A binder for this site on UPF0235 protein HN424_03035, from the Parcubacteria group, faces a problem of mixed chemistry. Leucines, an isoleucine and aromatic rings offer greasy surface, but they lie among lysines and an arginine, whose charged tips need water or a polar partner. The binder here is an antibody Fv. All structures and binding outcomes below come from computation, and none from experiment.

Target sequence: MKKVIVAVVPKSTQQKVEWISSSEAKVWVHAAPEKGKANAEVCELLAKELGLKKRQVNISAGESSKKKIVAISPPFEGGD

Starting antibody: VH: EVQLVESGGGLVQPGGSLRLSCAASGYNISTHPMNWVRQAPGKGLEWMGWILKLIDYSIYADSVKGRFTFSLDTSKSTAYLQMNSLRAEDTAVYYCARDLFSLDEDYWGQGTLVTVSS VL: DIQMTQSPSSLSASVGDRVTITCKASQNIRNDLAWYQQKPGKAPKALIYSASSLASGVPYRFSGSGSGTDFTLTISSLQPEDFATYYCQQDYSDLFTFGQGTKVEIK

Predicted complex (target, then binder):
Amino acid sequence: MKKVIVAVVPKSTQQKVEWISSSEAKVWVHAAPEKGKANAEVCELLAKELGLKKRQVNISAGESSKKKIVAISPPFEGGD
Amino acid sequence: EVQLVESGGGLVQPGGSLRLSCAASGYNISTHPMNWVRQAPGKGLEWMGWILKLIDYSIYADSVKGRFTFSLDTSKSTAYLQMNSLRAEDTAVYYCARDLFSLDEDYWGQGTLVTVSS
Amino acid sequence: DIQMTQSPSSLSASVGDRVTITCKASQNIRNDLAWYQQKPGKAPKALIYSASSLASGVPYRFSGSGSGTDFTLTISSLQPEDFATYYCQQDYSDLFTFGQGTKVEIK
Repeated sequence: MKKVIVAVVPKSTQQKVEWISSSEAKVWVHAAPEKGKANAEVCELLAKELGLKKRQVNISAGESSKKKIVAISPPFEGGD
Repeated sequence: EVQLVESGGGLVQPGGSLRLSCAASGYNISTHPMNWVRQAPGKGLEWMGWILKLIDYSIYADSVKGRFTFSLDTSKSTAYLQMNSLRAEDTAVYYCARDLFSLDEDYWGQGTLVTVSS
Repeated sequence: DIQMTQSPSSLSASVGDRVTITCKASQNIRNDLAWYQQKPGKAPKALIYSASSLASGVPYRFSGSGSGTDFTLTISSLQPEDFATYYCQQDYSDLFTFGQGTKVEIK
């Protein structure tokens, strides 16, 4: 599992990912921050940018924060 | 158009080392996972892992972890598979492949044969 | 690791036959399953992704179904170019695994 710190800019006119390092990015999304819409778009945009499946990109912390921890290829385990 | 070409296969003795190359064209190799897949003669496909340079992250299958290393040289648009401590069971055709995550299209090289024998 | 078991290991069929190949996962993988075709001396090629979605350029005689643990690849009317080995692959976990393969031979 890889963790990436993501700063989210919601309600943007564009969809964009800017990599600051291999472990930190800034992500612009169209969606408003409400009801997980921005979170879903962040994960979808990052998966597309990285050539990964949506399931491989998840918010692991900071779901209600503009600065989130995103997990890449998290354990698939159903034993949560 | 995306093309992948493996090279560097050959005959090597047990305990030896070999580096395979995967020359890529038609896309930026740092932004997509590069998978390595092998197939022993007369056997099925075995996924070995992938490397994604953009996030500096690699995953290795247990069968090769610790012995094999993935790397990229983005200036040469080439991925590398370094194989150490080779064993007879590592005898296989080795493929590099992009987009094994079923994103509508997959791209594979032609394969390169590695034979580990005394 | 998630184990993928294909059935049958091989089969013989005639042109025009309906061919069914099954793949069973050792645990629930939702629809995270792909099917690949490999002809002798060639690299594999994707046929089906996400259990049932046809990959680009794949003929409509190929179809996939299933979810959870049990999956099926169907060739509705076998053509001469379909004699090959078929593999399922799960991509639910971060350790991808292939089935052992099913060889489809001319009768």

Heavy and light chain residues carry the prefixes H: and L:, and target residues carry none. Numbering runs sequentially along each chain, without an antibody numbering scheme.

At the start, CDR-H2 covers W19, L50, L52 and I72 and hydrogen bonds to the target's N-terminus. H:F101 in CDR-H3 lies against L52, K53 and Q56. The light chain meets K53 and R55 with aspartates and also contacts F76.

The first mutant changes Y to W at position H:57, D to W at L:91 and S to L at L:93. It ranks far lower than the start. H:Y57 hydrogen bonds to the M1 backbone, L:D91 forms a salt bridge with K53, and L:S93 touches F76. The mutant has no reliable pose. Trading polar groups for bulk may be costly, but the blame cannot be divided.

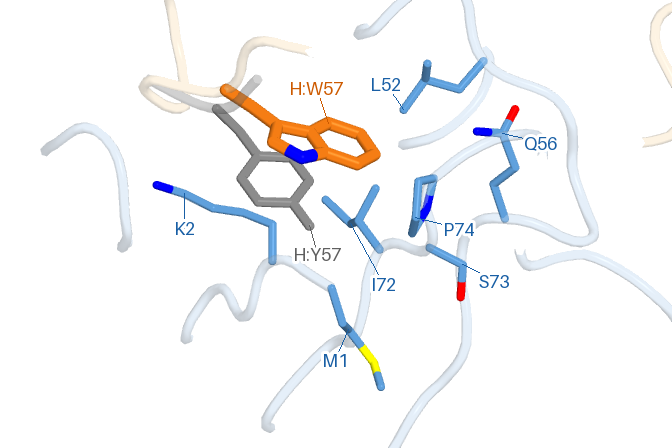
Y to W at H:57 near M1, K2 and I72, with the old side chain gray, the new one orange and target residues blue, as in all close-ups. Dashes in these pictures mark polar contacts in a single prediction; the text goes by what most predictions agree on, which may be fewer bonds.

Changing I to T at position H:55 and S to I at L:93 sharply reduces predicted binding. H:I55 nestles among K2, W19, L50 and I72, with a backbone hydrogen bond to K2. A smaller, polar threonine probably suits this cluster poorly, though the change beside F76 could contribute, and the mutant cannot be placed with confidence.

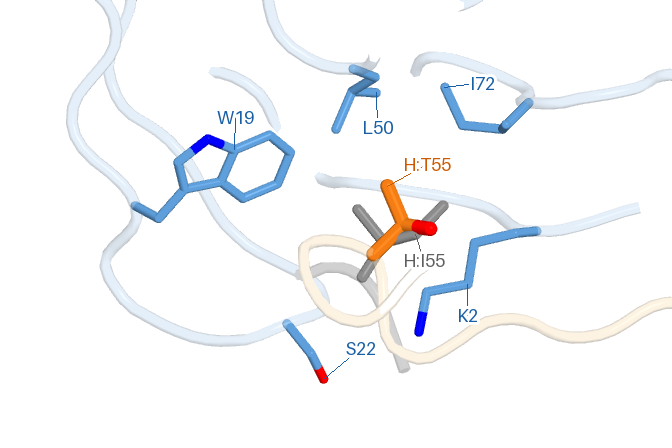
I to T at H:55, overlaid on the earlier pose with K2, W19, L50 and I72.

With F to Y at position H:101 and N to S at L:31, predicted binding is essentially unchanged. The tyrosine keeps L52 and K53 but loses Q56, while neither residue at L:31 has a lasting contact. Elsewhere, H:D56 meets S22 and L:D91 gains a backbone hydrogen bond to R55, without net benefit. The start remains the best design so far.

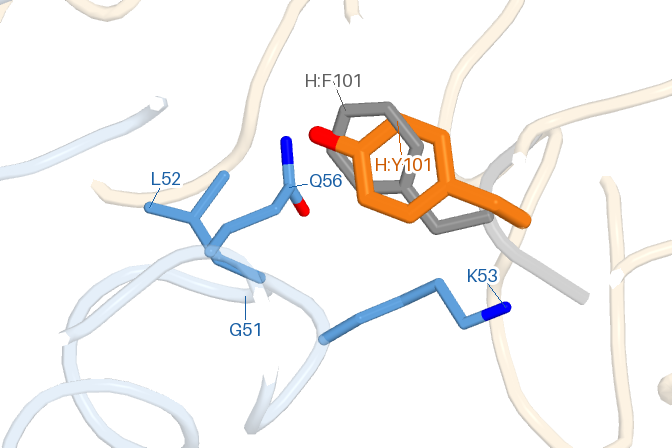
F to Y at H:101 beside L52, K53 and Q56.

The next mutant combines L to H at position H:52, D to W at H:56 and S to G at L:93, and is far inferior by the score. H:L52 rests on L50 and L52, H:D56 only grazes K2 and S22, and L:S93 meets F76. No dependable pose emerges. A polar histidine facing leucines is one plausible cause among the three.

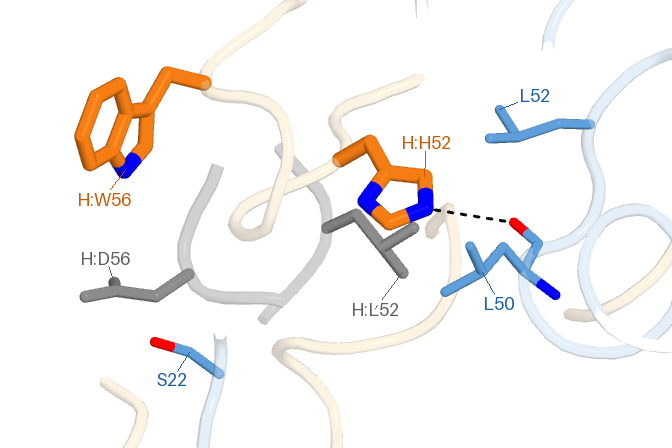
L to H at H:52 and D to W at H:56, with S22, L50 and L52.

W to S at position H:50, together with Y to F at H:57, ranks much lower. Serine gives up the broad ring that covers L52, and phenylalanine lacks the hydroxyl that presumably bonds to the M1 backbone. Either loss could explain why the mutant finds no convincing pose.

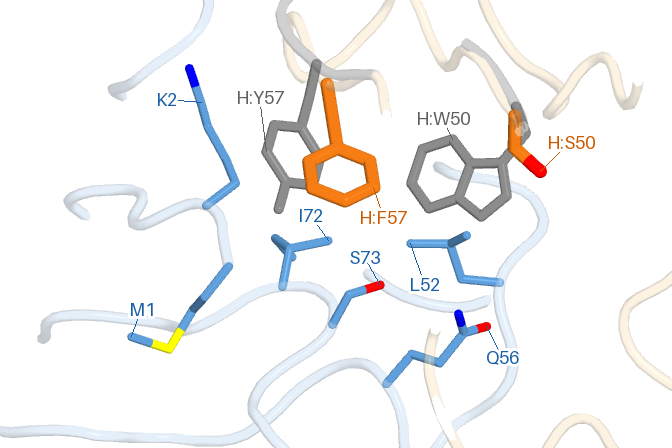
W to S at H:50 and Y to F at H:57, overlaid on the earlier pose with M1, K2 and L52.

Predicted binding falls steeply with Y to I at position H:57 and D to E at L:94. Isoleucine has neither the ring that lies on M1 and K2 nor a polar tip, whereas L:D94 merely brushes S73. That makes H:57 the likelier cause, although the pose is too uncertain to confirm it.

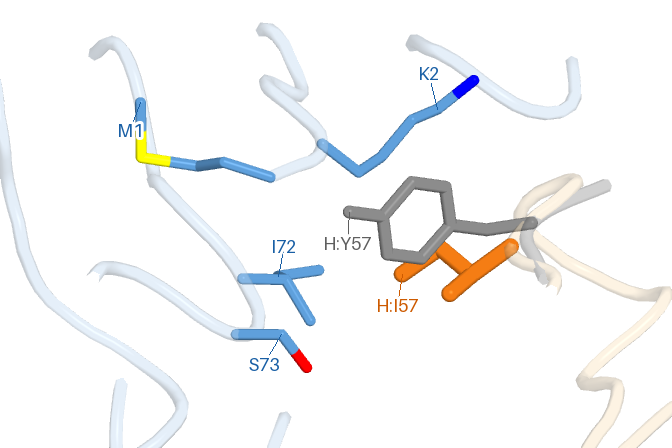
Y to I at H:57 near M1, K2, I72 and S73.

A mutant with R to E at position L:30 and S to F at L:93 ranks about level with the start. The glutamate turns a like-charge encounter with R55 into a salt bridge. However, L:F93 loses the serine's contact with F76, while L:D94 settles against S73. Gains and losses may cancel, or an exposed salt bridge may be worth little in competition with water. Neither change is kept.

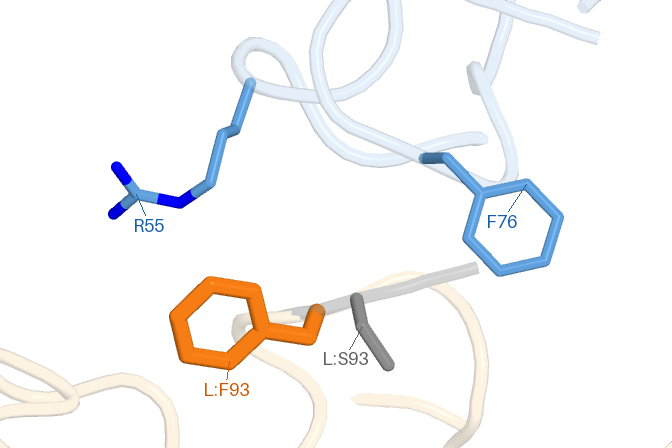
S to F at L:93 with R55 and F76.

D to E at position L:91 leaves predicted binding much as it was. The longer acid retains the salt bridge to K53 and adds a backbone hydrogen bond to R55, but no longer packs against the lysine. A flexible lysine can apparently accommodate either length, and the aspartate stays.

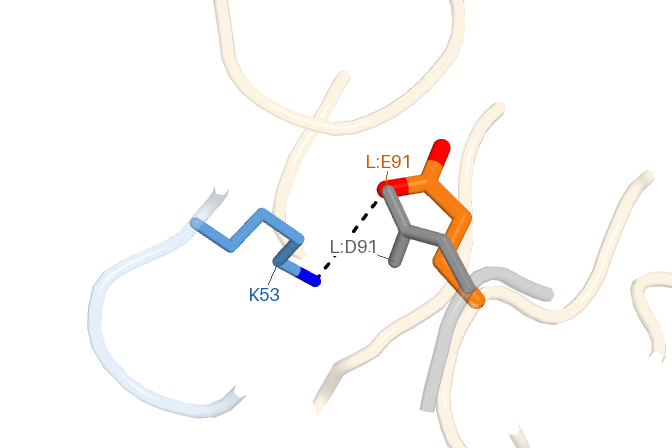
D to E at L:91 beside K53.

L to R at position H:54 ranks higher, and this mutant becomes the best design so far. Both side chains lie against W19 and L50, so the contacts alone do not explain the gain. Arginine's hydrocarbon stem can stand in for leucine, and its charged end may interact favorably with the tryptophan ring or with solvent.

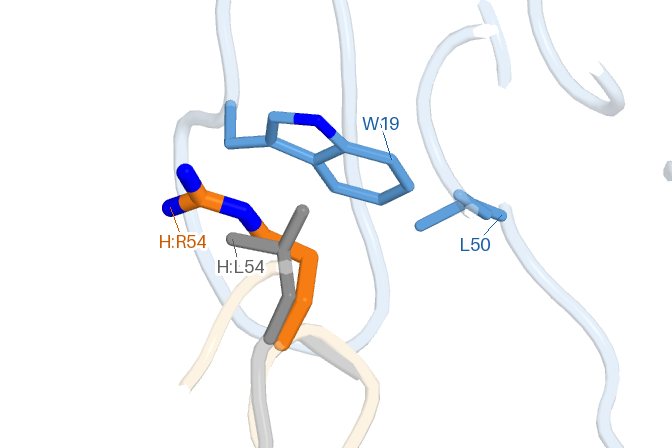
L to R at H:54 against W19 and L50.

On this new background, Y to W at position L:92 makes no clear difference to the score. The tyrosine now touches just F76, whereas tryptophan also lies along R55 and makes a backbone hydrogen bond to it. The close approach of L:R30 to R55 disappears too. Extra contacts do not guarantee a better prediction, and the change is dropped.

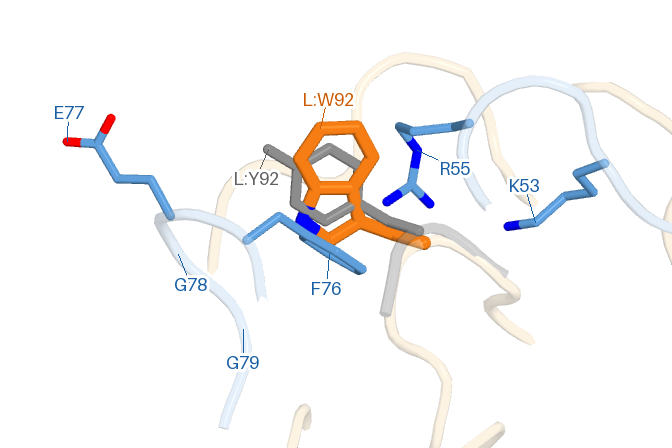
Y to W at L:92 with K53, R55 and F76.

Pairing L to F at position H:52 with Y to I at H:57 greatly reduces predicted binding. Phenylalanine may crowd L50 and L52, and isoleucine again removes the group that bonds to M1. There is no trustworthy pose to inspect. Every replacement of H:Y57 has accompanied a large drop, but always alongside other changes.

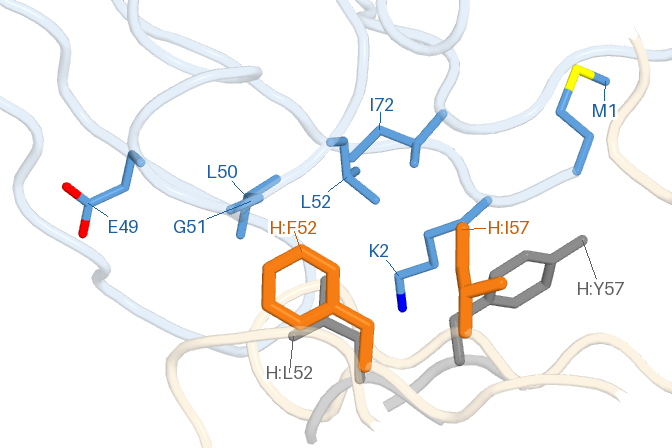
L to F at H:52 and Y to I at H:57, overlaid on the earlier pose with M1, K2, L50 and L52.

I to G at position H:55, on its own, ranks far below the best design so far. Glycine could still make the backbone hydrogen bond to K2, but has no side chain to set against W19, L50 and I72. The pose becomes unreliable, probably through lost packing and perhaps a floppier loop.

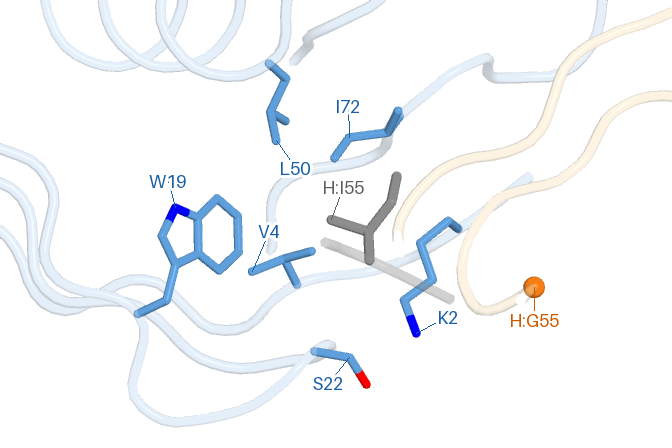
I to G at H:55, overlaid on the earlier pose with K2, V4, W19, L50 and I72.

The mutant carrying P to F at position H:33 and N to F at L:31 is markedly inferior by the score. H:P33 in CDR-H1 sits against G51, while L:N31 makes no stable contact. Glycine permits a close approach, so a large ring opposite it may clash. With two changes and no credible pose, this remains an inference.

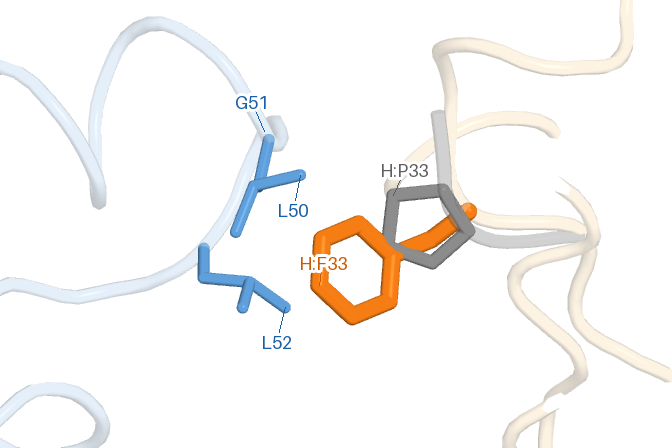
P to F at H:33, overlaid on the earlier pose with L50, G51 and L52.

Predicted binding holds steady with L to V at position H:100. Neither side chain consistently reaches the target, so shortening this CDR-H3 residue seems to matter little. The leucine is retained.

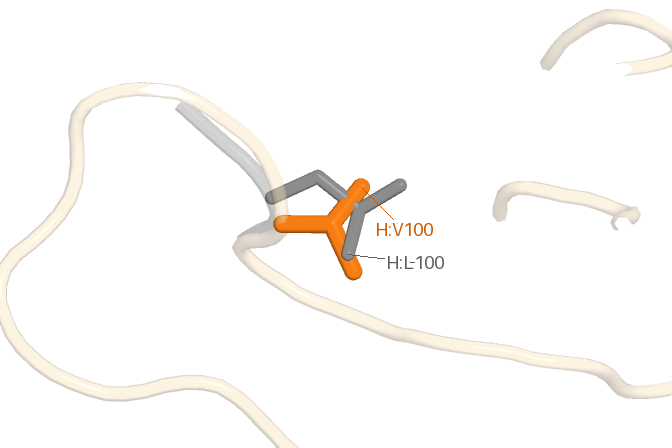
L to V at H:100, with no target residue near enough to draw.

H to L at position H:32 plus D to L at H:104 improves predicted binding, and both join H:R54 in the best design so far. The histidine skims L50 and G51, and the leucine skims E49 as well. H:104 stays clear of the target, while L:D32 gains packing against K53. These small shifts explain little. An indirect effect on loop shape is possible, and neither change can take the credit alone.

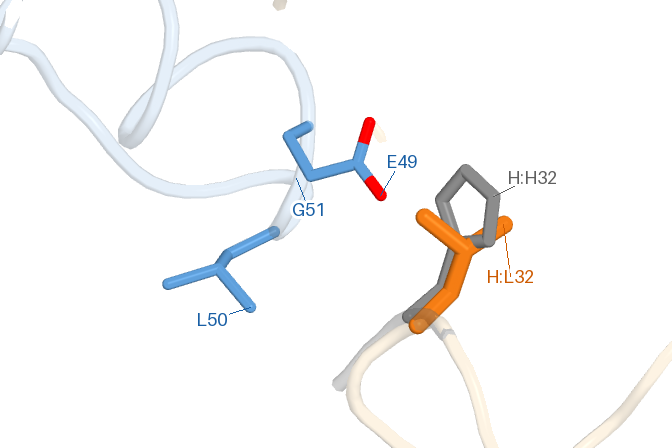
H to L at H:32 beside E49, L50 and G51.

I to T at position H:55 now appears by itself, and ranks much lower. The isoleucine's contacts with K2, W19, L50 and I72 give way to an uncertain pose. Threonine keeps the branched shape but is shorter and carries a hydroxyl. Together with the glycine result, this suggests that the cluster needs nonpolar bulk.

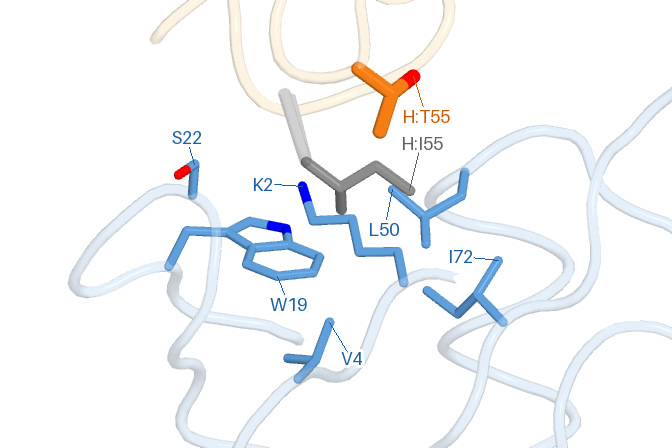
I to T at H:55 among K2, V4, W19, L50 and I72.

A mutant with F to Y at position H:101, D to P at H:106 and F to L at L:96 is superior by the score, and all three changes are kept. The tyrosine preserves contact with L52 and K53 and now reaches and hydrogen bonds to Q56. The other two positions have no persistent target contact before or after. L:D94 gains contact with S73, while L:D32 loses its packing on K53 and L:Y92 leaves F76. The new hydrogen bond may help, but the same tyrosine brought no gain earlier, so its surroundings or the accompanying changes probably matter.

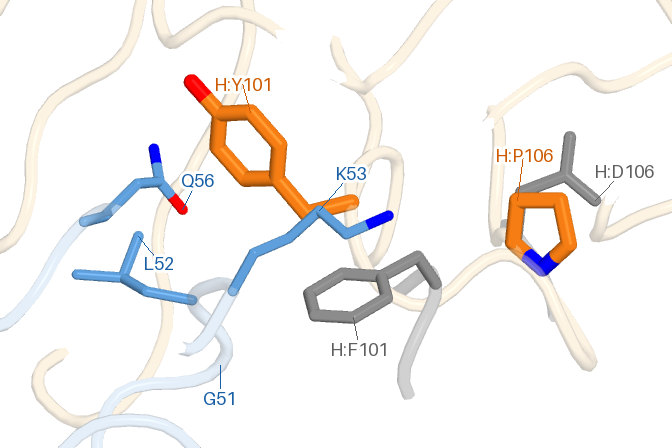
F to Y at H:101 and D to P at H:106, with L52, K53 and Q56.

This mutant is the best design overall, ranking far higher than the start, with a confidently predicted interface. It carries H:L32, H:R54, H:Y101, H:L104, H:P106 and L:L96.

Final antibody: VH: EVQLVESGGGLVQPGGSLRLSCAASGYNISTLPMNWVRQAPGKGLEWMGWILKRIDYSIYADSVKGRFTFSLDTSKSTAYLQMNSLRAEDTAVYYCARDLYSLLEPYWGQGTLVTVSS VL: DIQMTQSPSSLSASVGDRVTITCKASQNIRNDLAWYQQKPGKAPKALIYSASSLASGVPYRFSGSGSGTDFTLTISSLQPEDFATYYCQQDYSDLLTFGQGTKVEIK

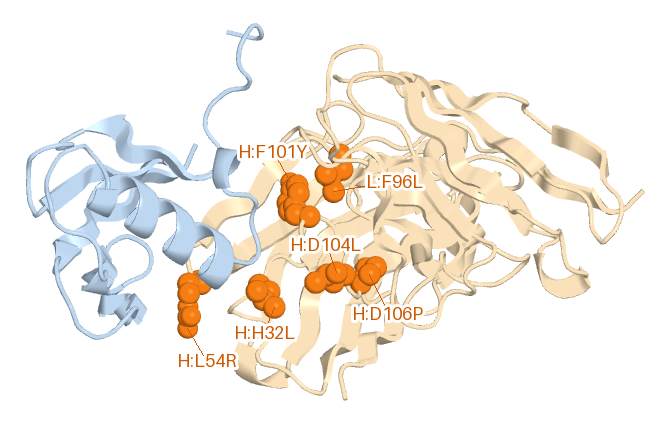
The final complex, with the target pale blue, the binder pale orange and the changed side chains as orange spheres.

For this target, the predictions favor a close nonpolar fit from CDR-H2. The clearest requirement is at H:55, where isoleucine fills the space among K2, W19, L50 and I72. Next to it, arginine at H:54 is preferred to leucine against W19. Less directly, the results support keeping H:Y57 for its ring and hydrogen bond at M1, H:W50 and H:L52 over the target's leucines, and compact H:P33 opposite G51.

At L52, K53 and Q56, an aromatic at H:101 fits, with tyrosine able to add a hydrogen bond. K53 pairs with acids at L:32 and L:91, and either acid length serves at L:91. In the final model, H:D56 also hydrogen bonds to S22, and L:D94 to Q56 and S73. Larger rings or a reversed charge near R55 and F76 bring no clear predicted gain. What the predictions disfavor most directly is a small or polar residue at H:55, followed by combinations that remove H:Y57 or disturb the fit around L50, G51 and L52.